Scientist: The target is ADP-ribosylation factor GTPase-activating protein 1: MASPRTRRVLKEVRTQDENNTCFECGAFNPQWVSVTYGIWICLECSGKHRGLGVHLSFVRSVTMDKWKDIELEKMKAGGNGKFRLFLELQEDYDPNWTLQDKYNSRAAALFRDKGARPEGEGTHPERDASPPQGTPSGT

The starting nanobody, numbered sequentially along its chain, is: QVQLQESGGGLVQAGGSLRLSCAASGSSISNLPVGWYRQAPGKQREFVAISQGSELSYAGSVKGRFTISRDNAKNTVYLQMNSLEPEDTAVYYCNVDYDEENYWGQGTQVTVSA

Predicted complex (target, then binder):
């Protein structure tokens, strides 16, 4: 169950950045989020996001789940409007993406890395987290 | 930990009905989001229906034909599928969100002949 502080923070964040409608379908007053992108989504779209897997989208209920401070910070840093604009500005943007293609895209991966760099970095090499980076890799 | 097992799939003619079951063991799922998904050969897995508490939602392609329900005493979630069409042919999976993890069953095959 969300703490009083968590509920206060999320109530404020919901009023911002087009968060009062579902990011995917526009349904009013979404009660679910994808913490990974800081986006607000309806029950139906939350089910679709779960089908992607937690590595692509980490779904939370606004009221029923226990929230960590880092998850609240991701919600403050993201947003429906912010993520929509970010995607539209990326070189690989495709307005006709399927849900799977959107969240497997380089654009989505860049957004995940930018906002959620893991503490204590894992010992496993990342797969597709930073494909075509374009950075000089010491070649 | 939670384990899921789907059952109730099979071969049915178009217009027919089937009821799928998703039996959970290891932990109660009565307060958890439980969803049904399906995957046809060569296609991506797609959302079918989700239940959490008293709230239900369906993919547009199955709304009005499919009904998700629960029996908490049996720790089981059902998918009643009516007016089946060949396009409903797929392996059907249930999923539960438990302890920050998604748990999937092994799936049950549904085949709808013309």
């Amino acid at each position: 169950m969300a703490s009083p502080r968590t509920r206060r923070v999320l109530k404020e964040v919901r009023t911002q950045d087009e968060n009062n409608t579902c990011f995917e379908c526009g349904a009013f007053n979404p009660q679910w989020v994808s913490v990974t992108y800081g986006i607000w989504i309806c029950l139906e779209c939350s089910g679709k996001h779960r089908g992607l897997g937690v590595h692509l989208s980490f779904v939370r209920s606004v009221t029923m789940d226990k929230w960590k401070d880092i998850e609240l910070e991701k919600m403050k840093a993201g947003g429906n409007g912010k993520f929509r604009l970010f995607l539209e500005l990326q070189e690989d943007y495709d307005p006709n993406w399927t849900l799977q293609d959107k969240y497997n895209s380089r654009a989505a991966a860049l957004f995940r890395d930018k906002g959620a760099r893991p503490e204590g970095e894992g010992t496993h090499p990342e797969r597709d987290a930073s494909p075509p980076q374009g950075t000089p890799s010491g070649t | 930990q939670v384990q899921l097992q789907e059952s109730g799939g099979g071969l049915v003619q178009a217009g027919g009905s089937l009821r799928l079951s998703c039996a959970a063991s290891g932990s109660s799922i009565s307060n958890l989001p439980v969803g049904w998904y399906r995957q046809a050969p060569g296609k991506q897995r797609e959302f079918v229906a989700i239940s959490q508490g008293s709230e239900l939602s369906y993919a547009g392609s199955v709304k009005g034909r499919f009904t998700i329900s629960r029996d908490n005493a049996k720790n089981t979630v059902y998918l009643q599928m009516n007016s089946l069409e060949p396009e409903d042919t797929a392996v059907y999976y249930c999923n539960v969100d438990y302890d920050e993890e998604n748990y999937w069953g092994q799936g049950t095959q549904v085949t709808v002949s013309a």

Every structure and outcome here is a computed prediction, not a measurement.

What comes of L56→M in the binder's CDR2, where the leucine grazes target L43?

Colleague: The mutant ties with the start in silico, so L56 stays. Methionine also just grazes L43, suggesting that either hydrophobic chain contributes little.

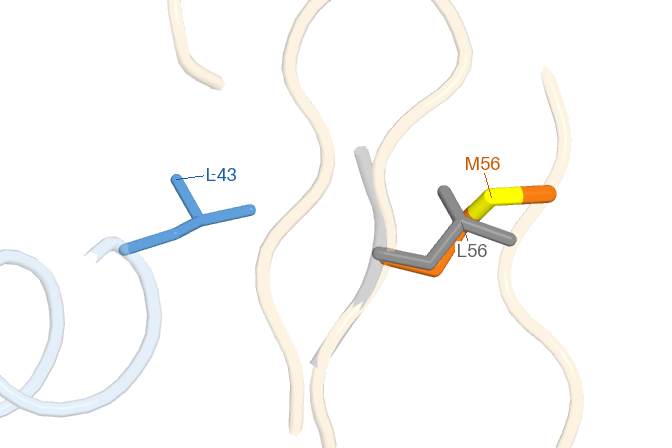
L56→M near target L43, with the old binder overlaid on the new pose, the old side chain gray, the new orange and target residues blue. The close-ups each come from a single predicted structure, whose polar contacts are dashed; the description keeps to bonds found in a majority of the models.

Scientist: What about Y58→E with E100→F? Binder Y58 brushes target E44. In CDR3, E100 lies against target F58 and R60, salt-bridges R60 and K68, and sits near the like-charged E71.

Colleague: The pair underperforms the start in silico, with no reliable pose. Losing the salt bridges may matter, but neither swap is isolated.

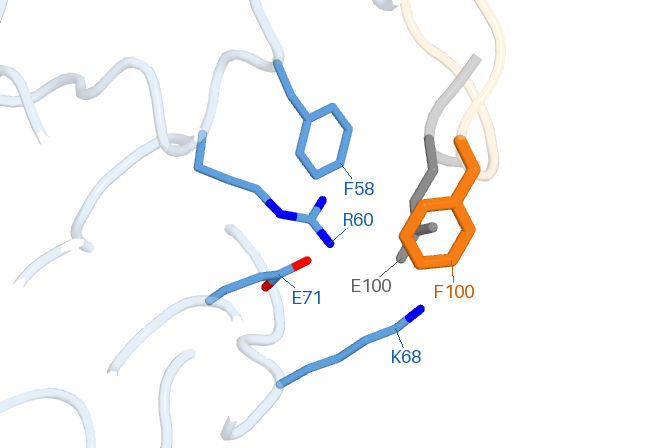
E100→F overlaid on the earlier pose, with target F58, R60, K68 and E71.

Scientist: And N102→Q in CDR3, where the asparagine only just reaches target R50 and V54?

Colleague: It outperforms the start in silico and becomes the running best. Glutamine rests against both residues, probably because its extra methylene closes the gap.

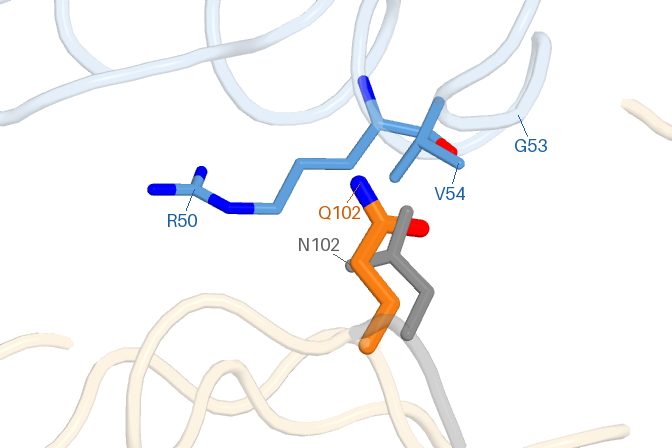
N102→Q with target R50, G53 and V54.

Scientist: CDR2's I50 leans on target L43. How does I50→E do?

Colleague: In silico it underperforms the running best by a wide margin. No dependable pose emerges; burying a charge against leucine is likely costly.

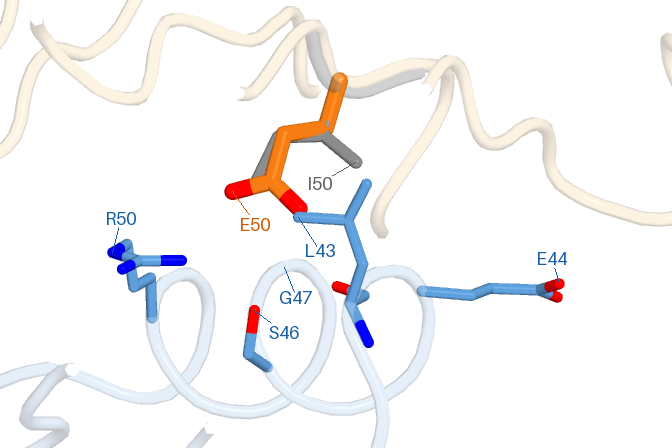
I50→E overlaid on the earlier pose, with target L43, E44 and G47.

Scientist: Take E55→D with D97→L. CDR2's E55 skims target L43, while CDR3's D97 presses against target R50 and salt-bridges it.

Colleague: This mutant underperforms heavily in silico and cannot be placed confidently. Leucine cannot pair with arginine's charge, a plausible cause, though E55→D may contribute.

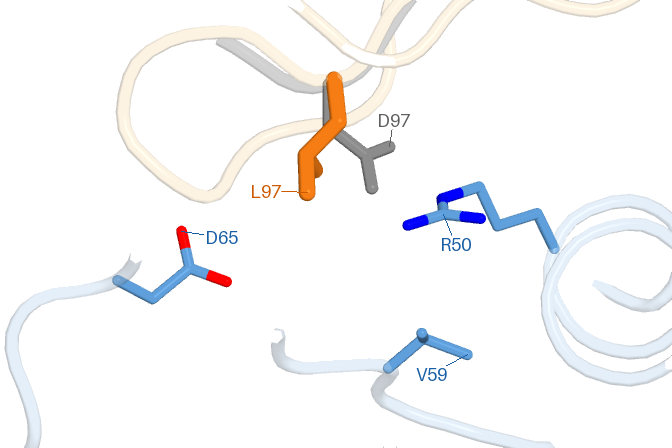
D97→L overlaid on the earlier pose, with target R50, V59 and D65.

Scientist: What of N95→Y, at a CDR3 position in faint contact with target R50?

Colleague: It greatly underperforms in silico. The pose is uncertain, perhaps because a ring has no room beside R50.

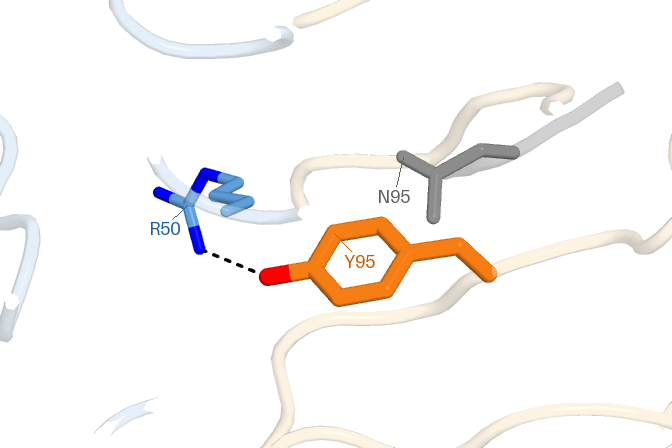
N95→Y with target R50.

Scientist: Suppose D97, with its salt bridge to target R50, changes alone, as D97→V?

Colleague: That underperforms in silico. Valine still touches R50 but forms no salt bridge, which suggests that the charge matters beyond simple contact.

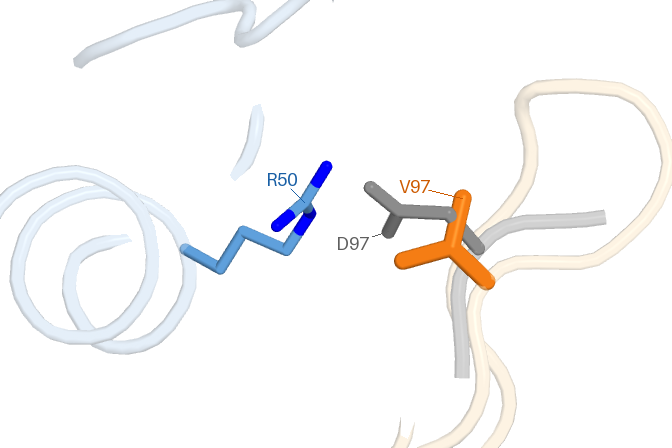
D97→V with target R50.

Scientist: How about L56→Y with S57→T in CDR2? L56 grazes target L43; S57 sits against L43 and E44 and hydrogen-bonds to E44.

Colleague: Together they underperform in silico. Y56 finds no stable contact, T57 keeps E44 and its hydrogen bond but leaves L43, and binder Q52 loses target M64. Reduced hydrophobic packing may be responsible, through either swap.

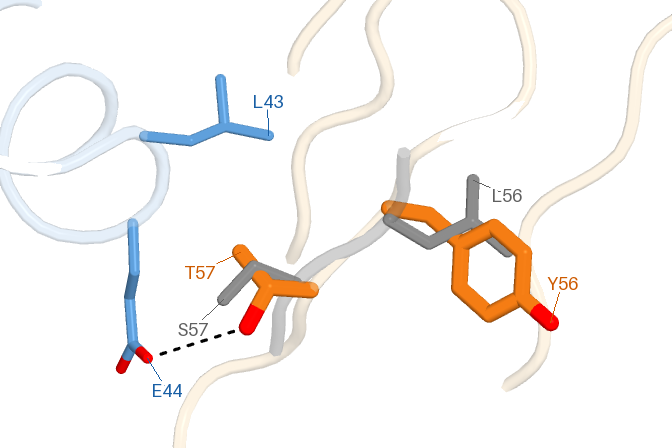
S57→T and L56→Y with target L43 and E44.

Scientist: And P33→R with A59→L? CDR1's P33 nestles against target W32 and R50, and CDR2's A59 brushes target E44.

Colleague: The mutant underperforms severely in silico, without a trustworthy pose. Arginine could crowd and repel R50, although the larger leucine may also interfere.

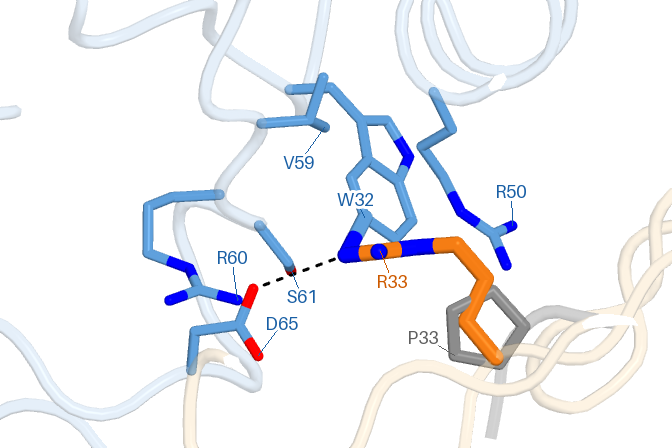
P33→R with target W32, R50, R60 and D65.

Scientist: Q52 in CDR2 lies against target W32 and M64. What does Q52→Y do?

Colleague: It outperforms the running best in silico and is carried forward. Tyrosine has the same partners, but its ring probably fits tryptophan and methionine better than a polar amide does.

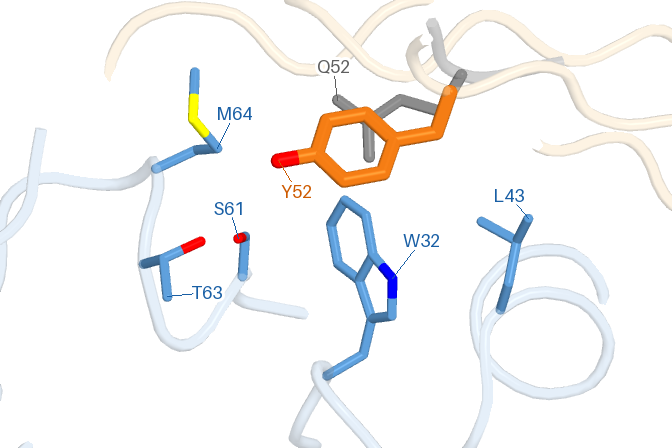
Q52→Y with target W32, L43 and M64.

Scientist: What happens with D97→R, at the binder's salt bridge to target R50?

Colleague: It underperforms drastically in silico. No reliable pose remains, consistent with repulsion between facing arginines.

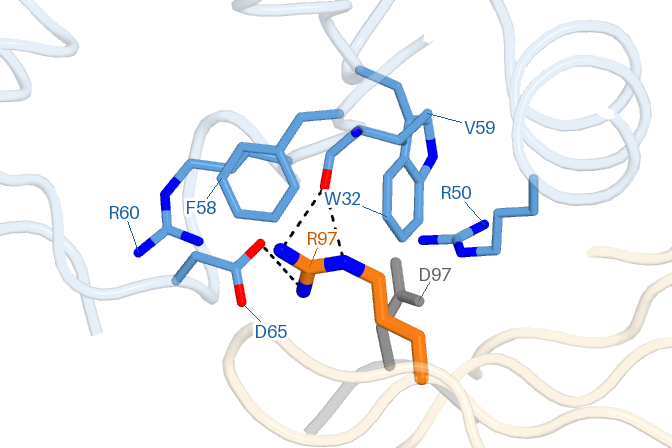
D97→R with target W32, R50, R60 and D65.

Scientist: And D97→E, at that same bridge?

Colleague: This one outperforms in silico and becomes the running best. Glutamate bridges both target R50 and R60, likely thanks to its longer reach. The pose shifts: binder Q44 and Y52 gain hydrogen bonds to target T98 and D65 respectively, and binder E100 settles against target F58 instead of R60. Binder P33 leaves target W32, and binder S57 loses its hydrogen bond to target E44.

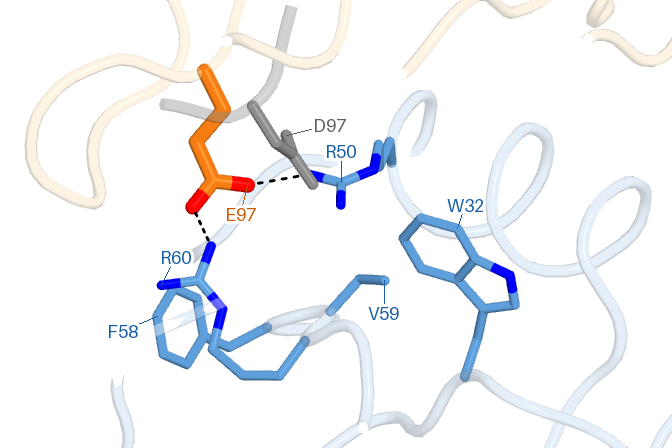
D97→E with target R50, F58 and R60.

Scientist: How does I50→V fare, where the binder's isoleucine meets target L43?

Colleague: It underperforms in silico. Valine still meets L43, so the contacts give no clear explanation; the smaller chain may fill the space less well.

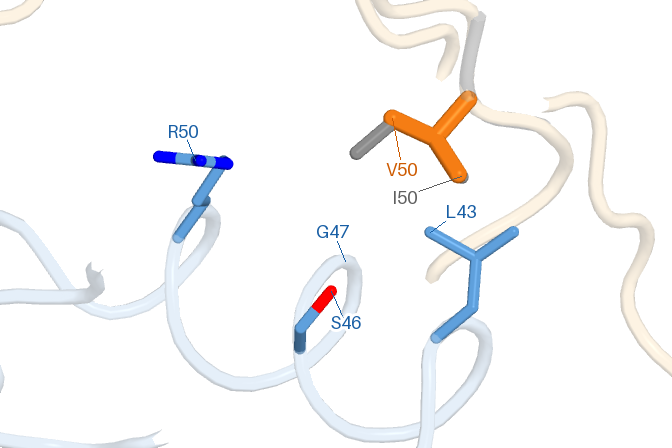
I50→V with target L43, S46, G47 and R50.

Scientist: Consider S57→A with Y98→V. Binder S57 rests on target L43 and E44, while CDR3's Y98 has no lasting target contact.

Colleague: In silico the pair outperforms the running best, and both swaps stay. A57 keeps those neighbours and V98 remains unengaged. Binder I50 gains target G47, while binder Q102 stops packing against target R50. With serine's hydrogen bond already gone, alanine may suit the spot, but credit cannot be assigned to either swap.

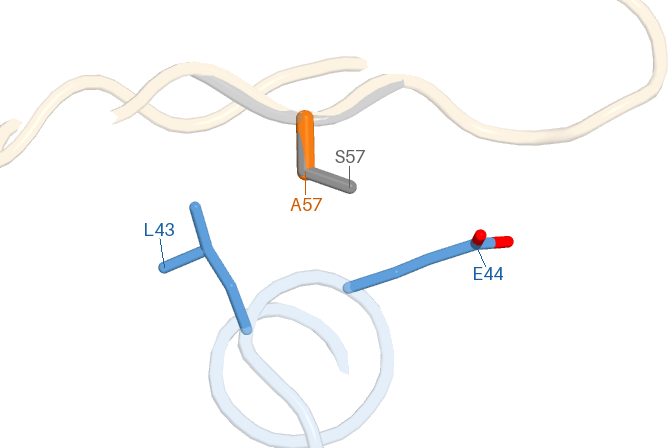
S57→A with target L43 and E44, the old binder overlaid on the new pose.

Scientist: What about Y58→P in CDR2, where the tyrosine brushes target E44?

Colleague: The mutant underperforms in silico. Proline still brushes E44, and binder G60 gains a backbone hydrogen bond to it, so the contacts don't explain the result. Proline may strain the backbone.

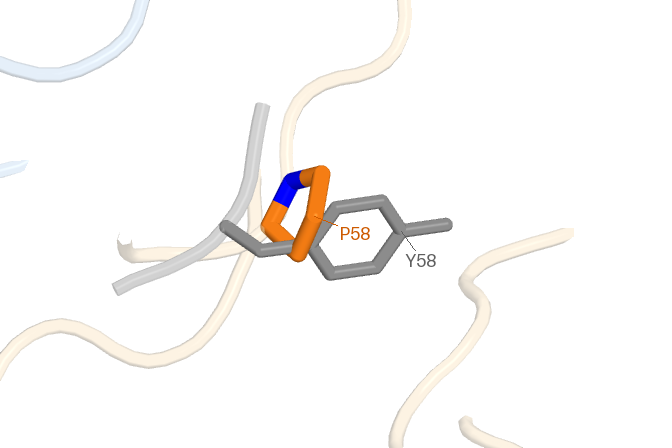
Y58→P, with no target residue near enough to draw.

Scientist: And Y52→W with E101→L? Binder Y52 touches target W32, M64 and D65, hydrogen-bonding to D65; CDR3's E101 has no regular target partner.

Colleague: They underperform in silico. Tryptophan keeps W32 and M64 but loses D65. In a shifted pose, binder P33 trades target R50 for W32, and target G47 packs with binder Y37 instead of I50. The missing hydroxyl or added bulk could be responsible, though E101→L cannot be excluded.

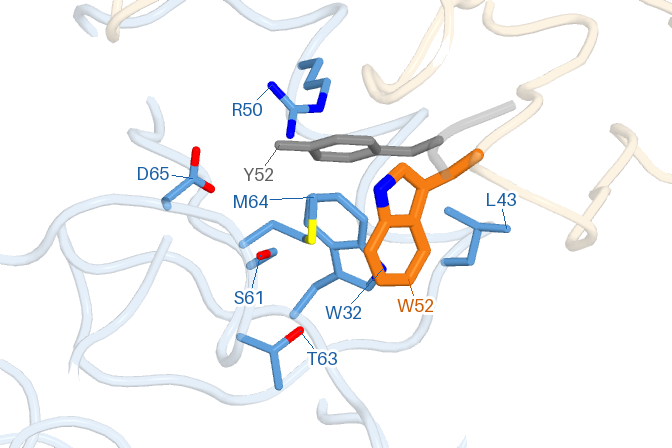
Y52→W with target W32, M64 and D65.

Scientist: Binder E100 now lies on target F58 and salt-bridges K68, near the like-charged E71. What does E100→R give?

Colleague: It outperforms in silico, giving a new running best. Arginine lies along target F58 and K68, hydrogen-bonds to the K66 backbone and salt-bridges E71. Those gains apparently outweigh having the positive R60 and K68 nearby.

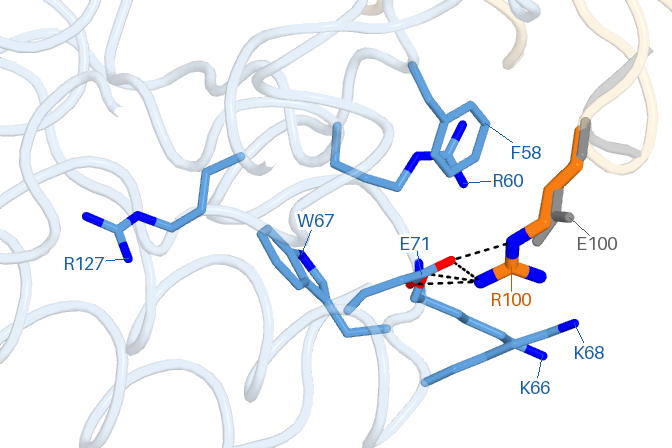
E100→R with target F58, R60, K66, K68 and E71.

Scientist: How about G53→K with Y58→K in CDR2? G53 skims target M64, and Y58 skims target E44.

Colleague: That combination underperforms in silico. K53 holds no contact, and K58 still only skims E44. Binder P33 and E97 gain packing with target W32 and R50 respectively, but binder I50 loses target G47 and binder Y52 loses target D65, hydrogen bond included. The losses may dominate, whichever swap causes them.

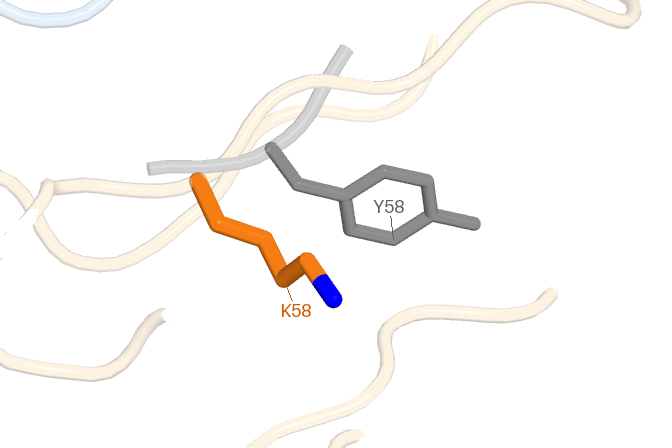
Y58→K, with no target residue near enough to draw.

Scientist: Which design is best overall?

Colleague: The one carrying Q52→Y, S57→A, D97→E, Y98→V, E100→R and N102→Q. It far outperforms the start in silico and has a confidently predicted interface: QVQLQESGGGLVQAGGSLRLSCAASGSSISNLPVGWYRQAPGKQREFVAISYGSELAYAGSVKGRFTISRDNAKNTVYLQMNSLEPEDTAVYYCNVEVDREQYWGQGTQVTVSA

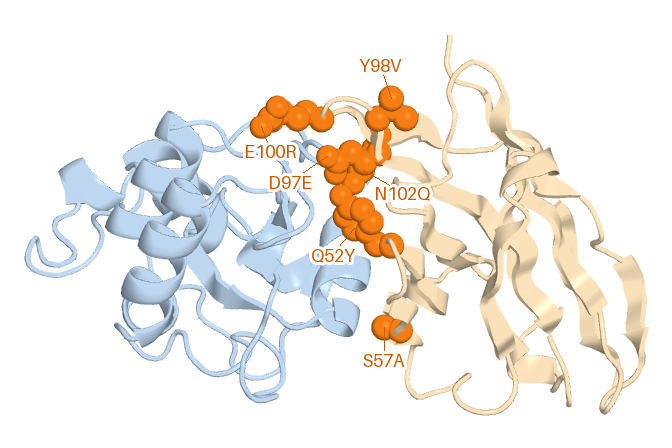
The whole final complex, with the target pale blue, the binder pale orange and side chains changed from the start as orange spheres.

Scientist: So what does this target want from a binder?

Colleague: The predictions favor well-placed charges in CDR3: an acid at 97, preferably glutamate, which reaches target R50 and R60, and arginine at 100, which reaches target E71 and the K66 backbone. They also favor glutamine at 102, touching target V54 and hydrogen-bonding to the R50 backbone.

In CDR2, they favor isoleucine at 50 against target L43 and G47, tyrosine at 52 against target W32, M64 and D65, and probably a small residue at 57. CDR1's P33 rests on target R50.

The unchanged framework supports the modelled interface too. Binder Y37, R45, F47 and W104 gather around target G47, K48 and G51 on a helix, binder Q44 meets target Q100, and binder K63 salt-bridges target E44.

The predictions disfavor a hydrophobic or positive residue at binder position 97, an acid or a shorter chain at 50, tyrosine at 95 and proline at 58. Arginine at 33 and tryptophan at 52 also look unfavorable, though each appears only alongside another swap.